Mutations in a minibinder against a Gnk2-homologous domain-containing protein

The target was a Gnk2-homologous domain-containing protein from Acereae, possibly a single domain of it.

Target sequence: MSSWKFSTIFVFLLSLSSSLFTFTGAADPTYVYHFCSGNNFTRNSTYQTNLKLLLSSLPSNANRSYGFSNTTEGQDPNRVYGLFQCRGDVTNTICQECVTFASTDATQRCPNQKGNIIWYDECLLHYSDSYIFLQQPQSLES

Starting binder sequence: QHHHHEEMKKQRREMYEQTMEYLKKMLKKALKKLDDDDDDDDEKKKLKKILKHMEDMMERFQKQ

Predicted structure:
């Protein structure tokens, strides 16, 4: 009987938490627009492998980069440049979730293209085969 | 040494500012594309909000 009452209270408290919850890390980011660019890459190309590796790495940077990160993957002529920028007023959790979602959504919207830029309310994601003359800014951590 | 550290911070700030200007140019290109289509007023409105947020963020960064 006591575990029943405890379980009921726990479910009730979870319901109250949902009602009082003003943040959410669970909702999908709000897509706004995207742009595909660059030439196509072939299936199973080195560029595709590098792009997958780059996109898998960007979300982990969102927790440590204070809303901005850039990186490269691979070597010329198969080098991929990528970055994200989160809205300045979102939490690191919201930022990471937006970048994680974008890393899949971008390639679905631009299949087999070397370049993409995609905007959400919460973040933007960009990748390209062209040098975008970027270095990861370290002065933003304060 | 202080001077070397300060020069590195200046270079990183300049690179970030160049990156943000590049991203603003990409966003403005998207806005021009949407103007040509005429069907995407909601998307255009949202992109203009994102542009405003980027400009505000750049202004706050420059004041640091």

Every statement about binding rests on a predicted interface, with structures and outcomes alike computed rather than measured.

The first candidate carried the binder mutations Leu47Trp and Phe61Tyr, both in helix 2. Leu47 had rested against target Val32, Tyr33 and Trp119, while Phe61 had no stable partner. The pair was expected to hurt greatly, and the binder could not be placed reliably. Tryptophan may have been too bulky for the leucine's space.

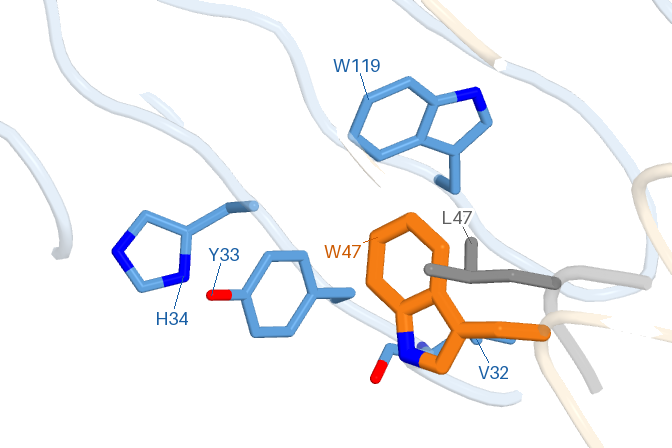
Leu47Trp overlaid on the earlier pose, with the old side chain gray, the new one orange and target Val32, Tyr33, His34 and Trp119 blue. Throughout, dashed lines are the polar contacts of just the one model drawn; the text goes by what most predictions agree on, which may be fewer bonds.

Arg12His and Leu34Val altered helix 1, where Arg12 made no lasting contact and Leu34 lay against target Tyr33. This was a far poorer predicted binder, with no dependable pose. Valine, shorter and less suited to helices, may have failed to reach the tyrosine.

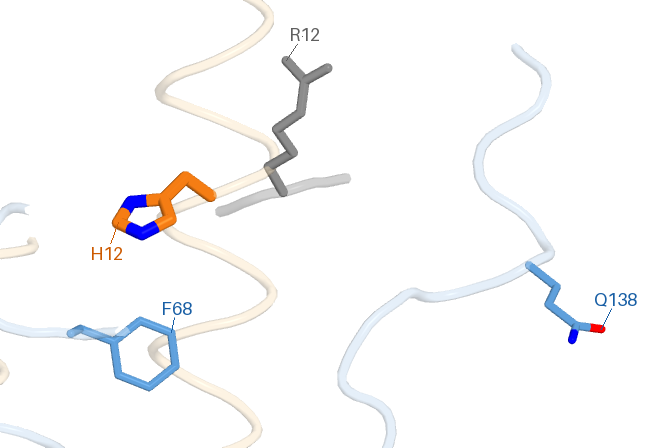
Arg12His with target Phe68 and Gln138.

The next candidate combined Met20Tyr, Tyr22Phe, Leu23Ile and Glu43Tyr. Met20 had touched target Gln85, Tyr22 had hydrogen-bonded to target His126, Leu23 had met target Leu83, Leu124 and His126, and Glu43 had grazed target Val32 and Tyr33. The set was predicted to be very damaging and left the placement uncertain. Phenylalanine lacks tyrosine's hydrogen-bonding hydroxyl, but no single cause could be separated out.

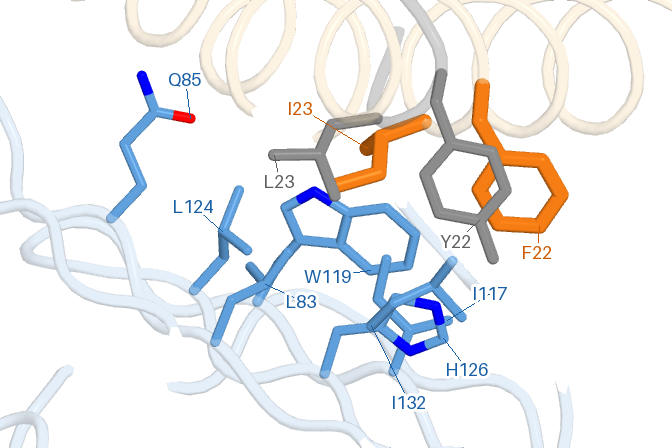
Leu23Ile and Tyr22Phe with target Leu83, Leu124 and His126.

Tyr16Ile, Thr19Tyr, Leu23Tyr and Lys46Arg followed. Tyr16 and Thr19 had shared target Phe68, with Tyr16 also hydrogen-bonding to target Gln85. Leu23 had occupied the patch around target Leu83, and Lys46 had touched target Val32. A much weaker binder was expected, and no credible complex emerged. Two new rings one helical turn apart may have crowded the interface.

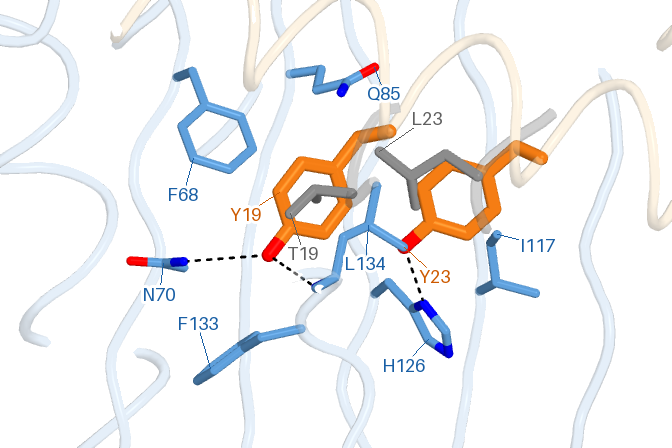
Thr19Tyr and Leu23Tyr with target Phe68, Gln85, Ile117 and His126.

Another candidate joined Ala30Gly, Leu34Met, Leu47Phe and Phe61Tyr. The first three positions had clustered around target Tyr33, with Ala30 and Leu47 also reaching target Trp119; Phe61 had no regular contact. These mutations were expected to hurt severely, and the pose was unresolved. Glycine could have loosened helix 1 while the other replacements reshaped the nonpolar cluster.

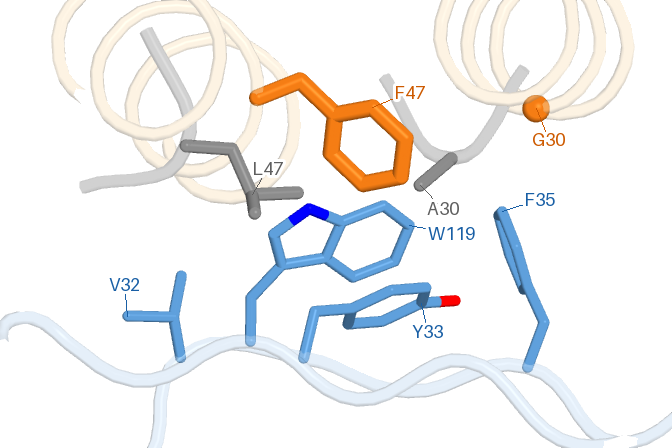
Leu47Phe and Ala30Gly with target Val32, Tyr33, Phe35 and Trp119.

Tyr16Met, Ala30Lys, Leu34Val and Leu47Met changed the same cluster around target Tyr33, along with the tyrosine facing target Phe68 and Gln85. The result was a much poorer predicted binder. In a shifted pose, Met16 touched target Gln85 without the hydrogen bond or the ring contact, Lys30 met target Phe35, Val34 lost contact and Met47 kept only target Tyr33. A long, charged residue in alanine's place may have displaced the helix.

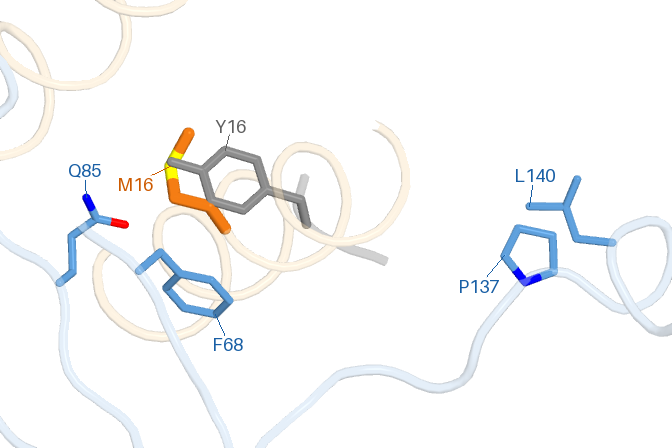
Tyr16Met with target Phe68, Gln85, Pro137 and Leu140.

Met15Ser, Gln18Leu, Lys33Phe and Lys46Phe came next. Met15 and Gln18 had brushed target Gln135 and Phe133, respectively, and the lysines had leaned on target Phe35 and Val32. The combination was predicted to be highly damaging. With no trustworthy pose, contacts could not explain why. The starting sequence remained the best design so far.

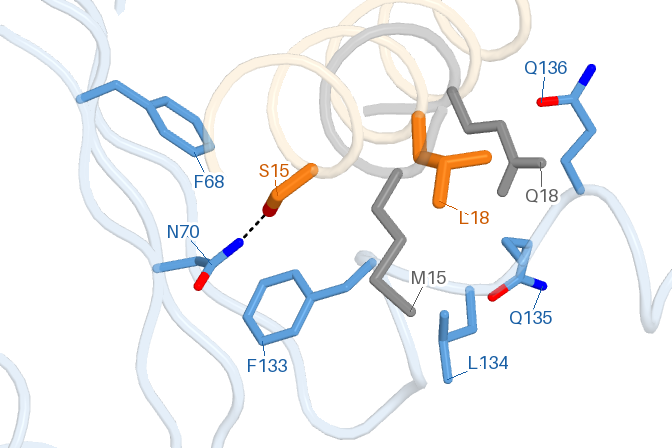
Gln18Leu and Met15Ser with target Phe68, Phe133, Leu134 and Gln135.

Glu14Arg was paired with Lys46Arg. Glu14 had no persistent partner, whereas Lys46, in helix 2, lay against target Val32. This candidate was expected to be a stronger binder and became the best design so far, carrying both mutations forward. Arg46 kept the valine contact, hydrogen-bonded to the backbone of target Thr30 and Tyr31, and formed a salt bridge with target Asp121. Its guanidinium group, able to engage several acceptors at once, offered a plausible explanation. Arg14 made no stable contact, although a contribution from its charge could not be excluded.

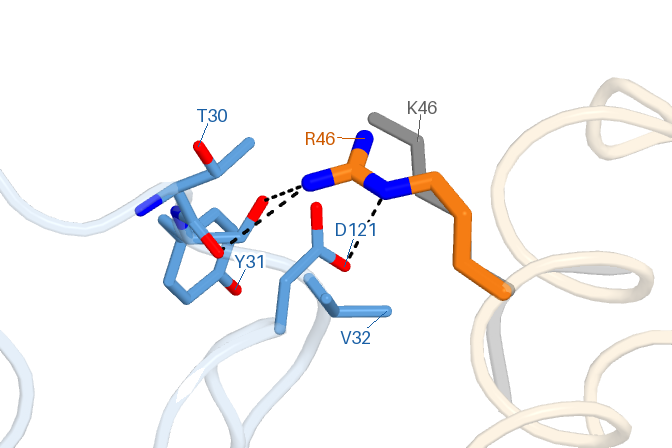
Lys46Arg with target Thr30, Tyr31, Val32 and Asp121.

On that background, Thr19Leu and Leu34Ala replaced residues touching target Phe68 and Tyr33, respectively. Together they were expected to hurt substantially, and no reliable placement was found. Alanine may have left a gap beside the tyrosine, though its effect was not isolated.

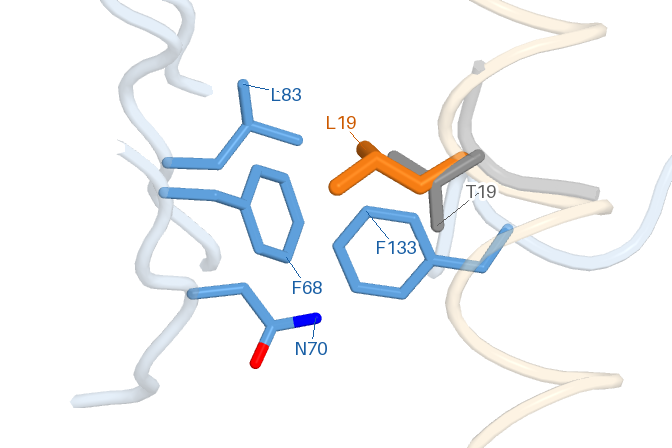
Thr19Leu overlaid on the earlier pose, with target Phe68, Asn70, Leu83 and Phe133.

Met15Val, Tyr22Lys, Leu23Trp and Leu34Ile all lay in helix 1. In the best design so far, Met15 lacked a steady partner, Tyr22 met target His126 and Ile132, Leu23 met target Leu83 and Leu124, and Leu34 met target Tyr33. This candidate was a far poorer predicted binder of uncertain orientation. The indole at position 23 may have fitted badly on a patch that accommodated leucine.

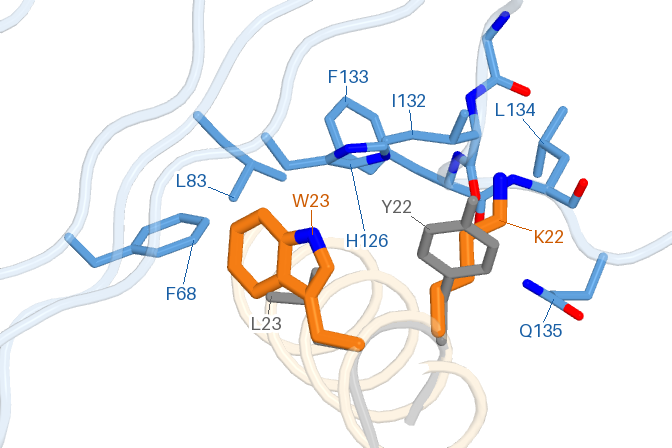
Leu23Trp and Tyr22Lys overlaid on the earlier pose, with target Leu83, His126 and Ile132.

Tyr16Phe and Leu34Trp changed the residue contacting target Phe68 and Gln85 and the one contacting target Tyr33. The pair was predicted to be strongly damaging and gave no convincing complex. Either losing the hydroxyl available to target Gln85 or adding bulk at binder position 34 could have been responsible.

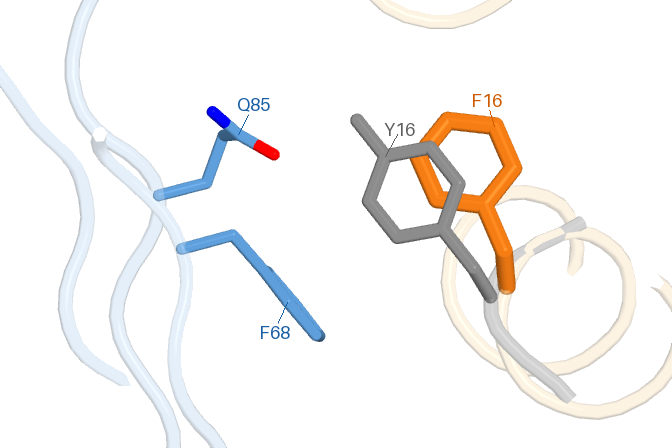
Tyr16Phe overlaid on the earlier pose, with target Phe68 and Gln85.

Tyr16Asn replaced the same tyrosine, this time alongside Ile50Phe, at a helix 2 position resting on target Trp119. Much weaker binding was expected, and the binder's position was indeterminate. Asparagine probably lacked the reach and surface of tyrosine, while phenylalanine may have crowded the target tryptophan.

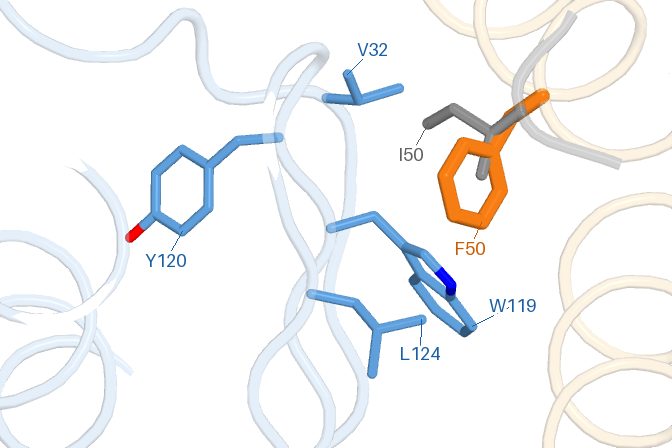
Ile50Phe overlaid on the earlier pose, with target Val32, Trp119, Tyr120 and Leu124.

The following candidate combined Tyr16Trp, Lys29Met, Arg46Lys and Ile50Met. Tyr16 had engaged target Phe68 and Gln85, Lys29 had touched target Phe35, Arg46 had bonded to target Thr30, Tyr31 and Asp121, and Ile50 had met target Trp119. The mutations were expected to hurt greatly, with no pose established. Returning to lysine may have weakened the arginine's polar network, but the accompanying changes prevented a clean test.

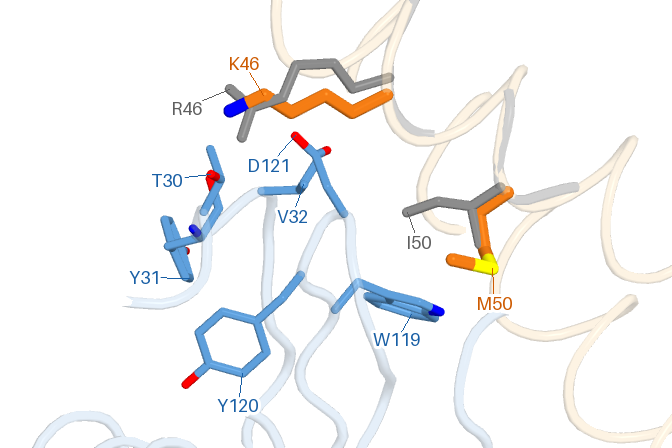
Arg46Lys and Ile50Met overlaid on the earlier pose, with target Thr30, Tyr31, Trp119 and Asp121.

Glu17Arg, Leu27Ala, Ile50Val and His53Leu were introduced together. Glu17 had no lasting contact, Leu27 and Ile50 had both touched target Trp119, and His53 had lain against target Arg87. The set was predicted to be advantageous, and all four mutations passed into the best design so far. Val50 retained the tryptophan contact, Ala27 grazed target Phe35, Leu53 only skimmed the region around target Arg87, and Arg17 remained free.

The pose also shifted. Binder Tyr16, Leu23 and Met26 gained packing against target Gln85, Ile117 and Phe35, respectively, while binder Thr19, Met20 and Leu23 lost it against target Phe68, Gln85 and Leu83. Smaller side chains around the tryptophan may have let the helices settle differently, although no mutation could be credited alone.

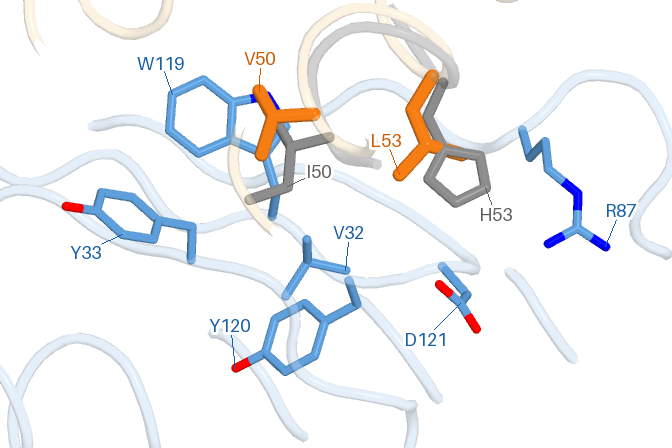
Ile50Val and His53Leu with target Val32, Arg87, Trp119 and Asp121, the old binder overlaid on the new pose.

Met15Leu, Thr19Lys, Met54Leu and Met57Leu were then applied. Met15 and Thr19 had lightly touched target Tyr131 and Leu83, respectively; Met54 had covered target Trp119, and Met57 had reached target Gln85, Arg87 and Cys123. This was a much poorer predicted binder. It adopted a different pose, in which Leu54 kept the tryptophan, Leu57 merely brushed target Ile117 and Leu124, Lys19 grazed target Ser128 and Leu15 was unengaged. Branched leucine may have lacked methionine's flexible reach at position 57.

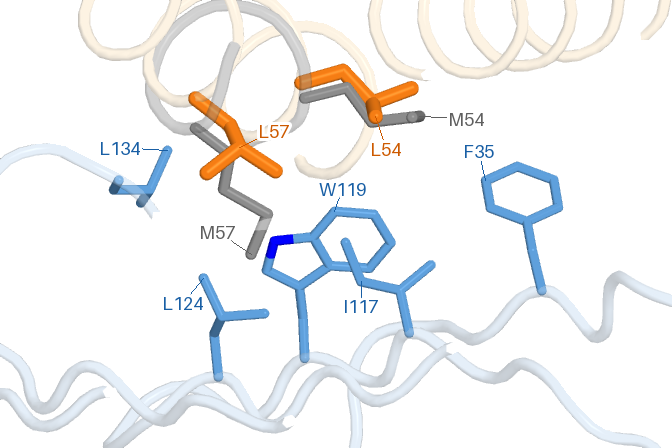
Met57Leu and Met54Leu with target Ile117, Trp119 and Leu124, the old binder overlaid on the new pose.

Thr19Asn and Met20His changed helix 1 neighbors that had, respectively, skimmed target Leu83 and pressed against target Phe68. The candidate was expected to be a far weaker binder. Its pose shifted, leaving both new residues with only glancing contacts. Binder Arg12 reached target Tyr66 and Phe68, but Tyr16 lost its hydrogen bond to target Gln85 and Met26 left target Phe35. Polar histidine may have been a poor substitute for methionine against an aromatic ring.

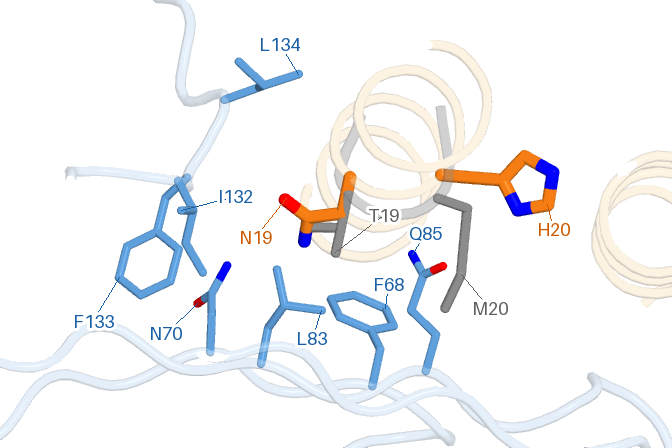
Thr19Asn and Met20His with target Phe68, Leu83 and Gln85, the old binder overlaid on the new pose.

Thr19Asn, beside target Leu83, was also paired with Gln18Gly, which removed a side chain lying on target Pro137. The prediction was that this would hurt considerably. Asn19 nevertheless contacted target Leu83 and Phe133 and hydrogen-bonded to the backbone of target Ile132 and Phe133, while binder Arg60 gained a salt bridge to target Asp89. Gly18 made only faint contacts, and binder Met20 and Phe61 both left target Phe68. Lost nonpolar packing and glycine's low helix propensity may have outweighed the new polar bonds.

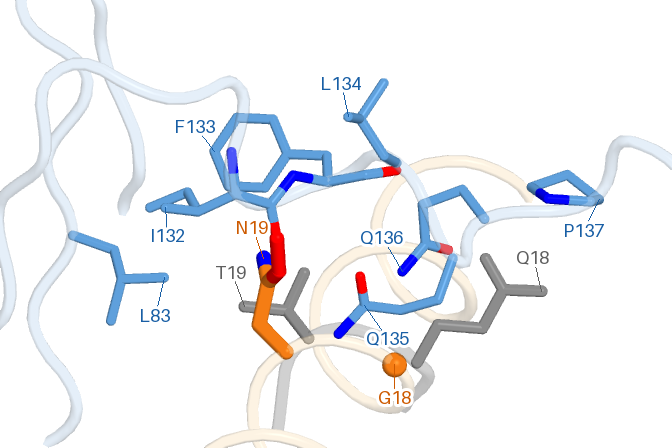
Thr19Asn and Gln18Gly with target Leu83, Ile132, Phe133 and Pro137.

Leu47Val, Val50Ala, Met57Ile and Arg60Leu ran along helix 2. Leu47 had touched target Tyr33, Val50 target Trp119, and Met57 target Gln85, Arg87 and Cys123, while Arg60 had hydrogen-bonded to the backbone of target Gly88. The changes were predicted to be very damaging. Val47 and Ala50 kept their partners, but Ile57 lost target Cys123, Leu60 could not form the hydrogen bond, and Phe61 left target Phe68. The shorter side chains probably thinned the interface along this helix.

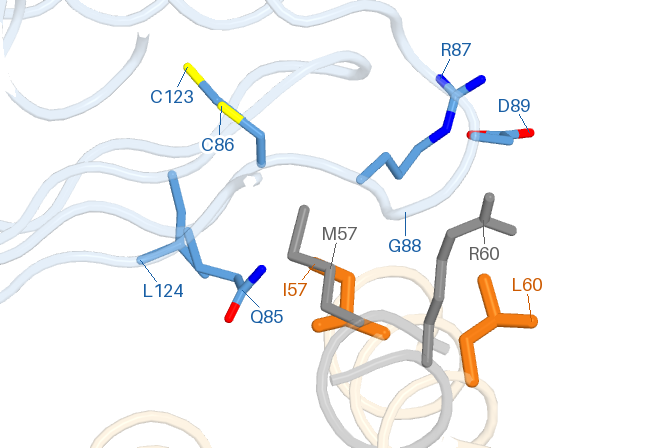
Met57Ile and Arg60Leu with target Gln85, Arg87, Gly88 and Cys123.

A further candidate carried Leu23Asn, Leu47Lys, Lys49Arg and Arg60Pro. Leu23 had met target Ile117 and His126, Leu47 target Tyr33, and Arg60 target Gly88, while Lys49 had touched target Val32 and formed a salt bridge with target Asp121. It was a far poorer predicted binder and could not be positioned with confidence. Polar groups at two hydrophobic sites and a helix-breaking proline were all plausible causes.

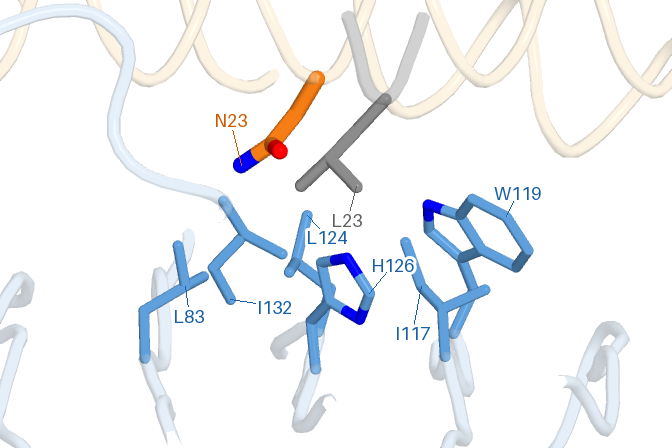
Leu23Asn with target Leu83, Ile117, Leu124 and His126.

The best design overall contained Glu14Arg, Glu17Arg, Leu27Ala, Lys46Arg, Ile50Val and His53Leu. It was expected to be a much stronger binder than the starting design, and its interface was modelled with confidence.

Final binder sequence: QHHHHEEMKKQRRRMYRQTMEYLKKMAKKALKKLDDDDDDDDEKKRLKKVLKLMEDMMERFQKQ

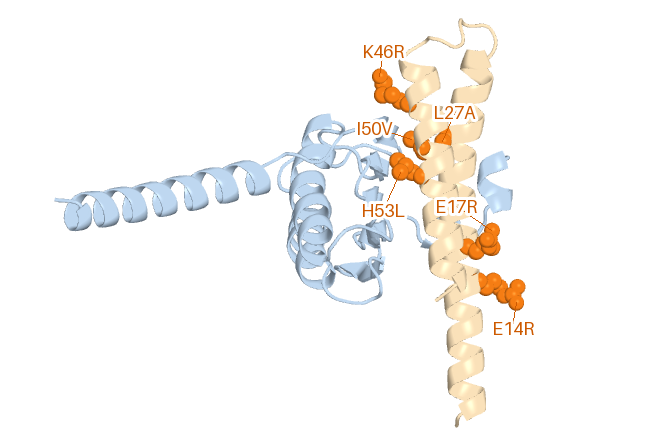
The final complex, with the target pale blue, the binder pale orange and side chains that differ from the start as orange spheres.

On binder helix 1, the predictions favored tyrosine at 16, with a ring for target Phe68 and a hydrogen bond for target Gln85. A nonpolar stripe followed it: Met20 against target Phe68, Leu23 against target Ile117 and His126, and Met26 and small Ala30 against target Phe35.

On helix 2, they favored Leu47 against target Tyr33, Val50 and Met54 against target Trp119, flexible Met57 across target Gln85, Arg87 and Cys123, and Phe61 against target Phe68. Long charged residues bordered this core. In the final pose, Glu43 hydrogen-bonded to target Tyr33, Arg46 and Arg60 bonded to the backbone of target Val32 and Gly88, respectively, and Lys49 paired with target Asp121.

The predictions disfavored candidates that replaced binder Tyr16, Thr19, Leu23, Leu34, Leu47 or Met57, added aromatic bulk to the core, or put glycine or proline in a helix. Because every candidate carried several mutations, these preferences remained inferences about individual positions. Overall, they pointed to modestly sized nonpolar side chains around target Trp119, with long polar ones reaching the target's backbone and Asp121 at the edge.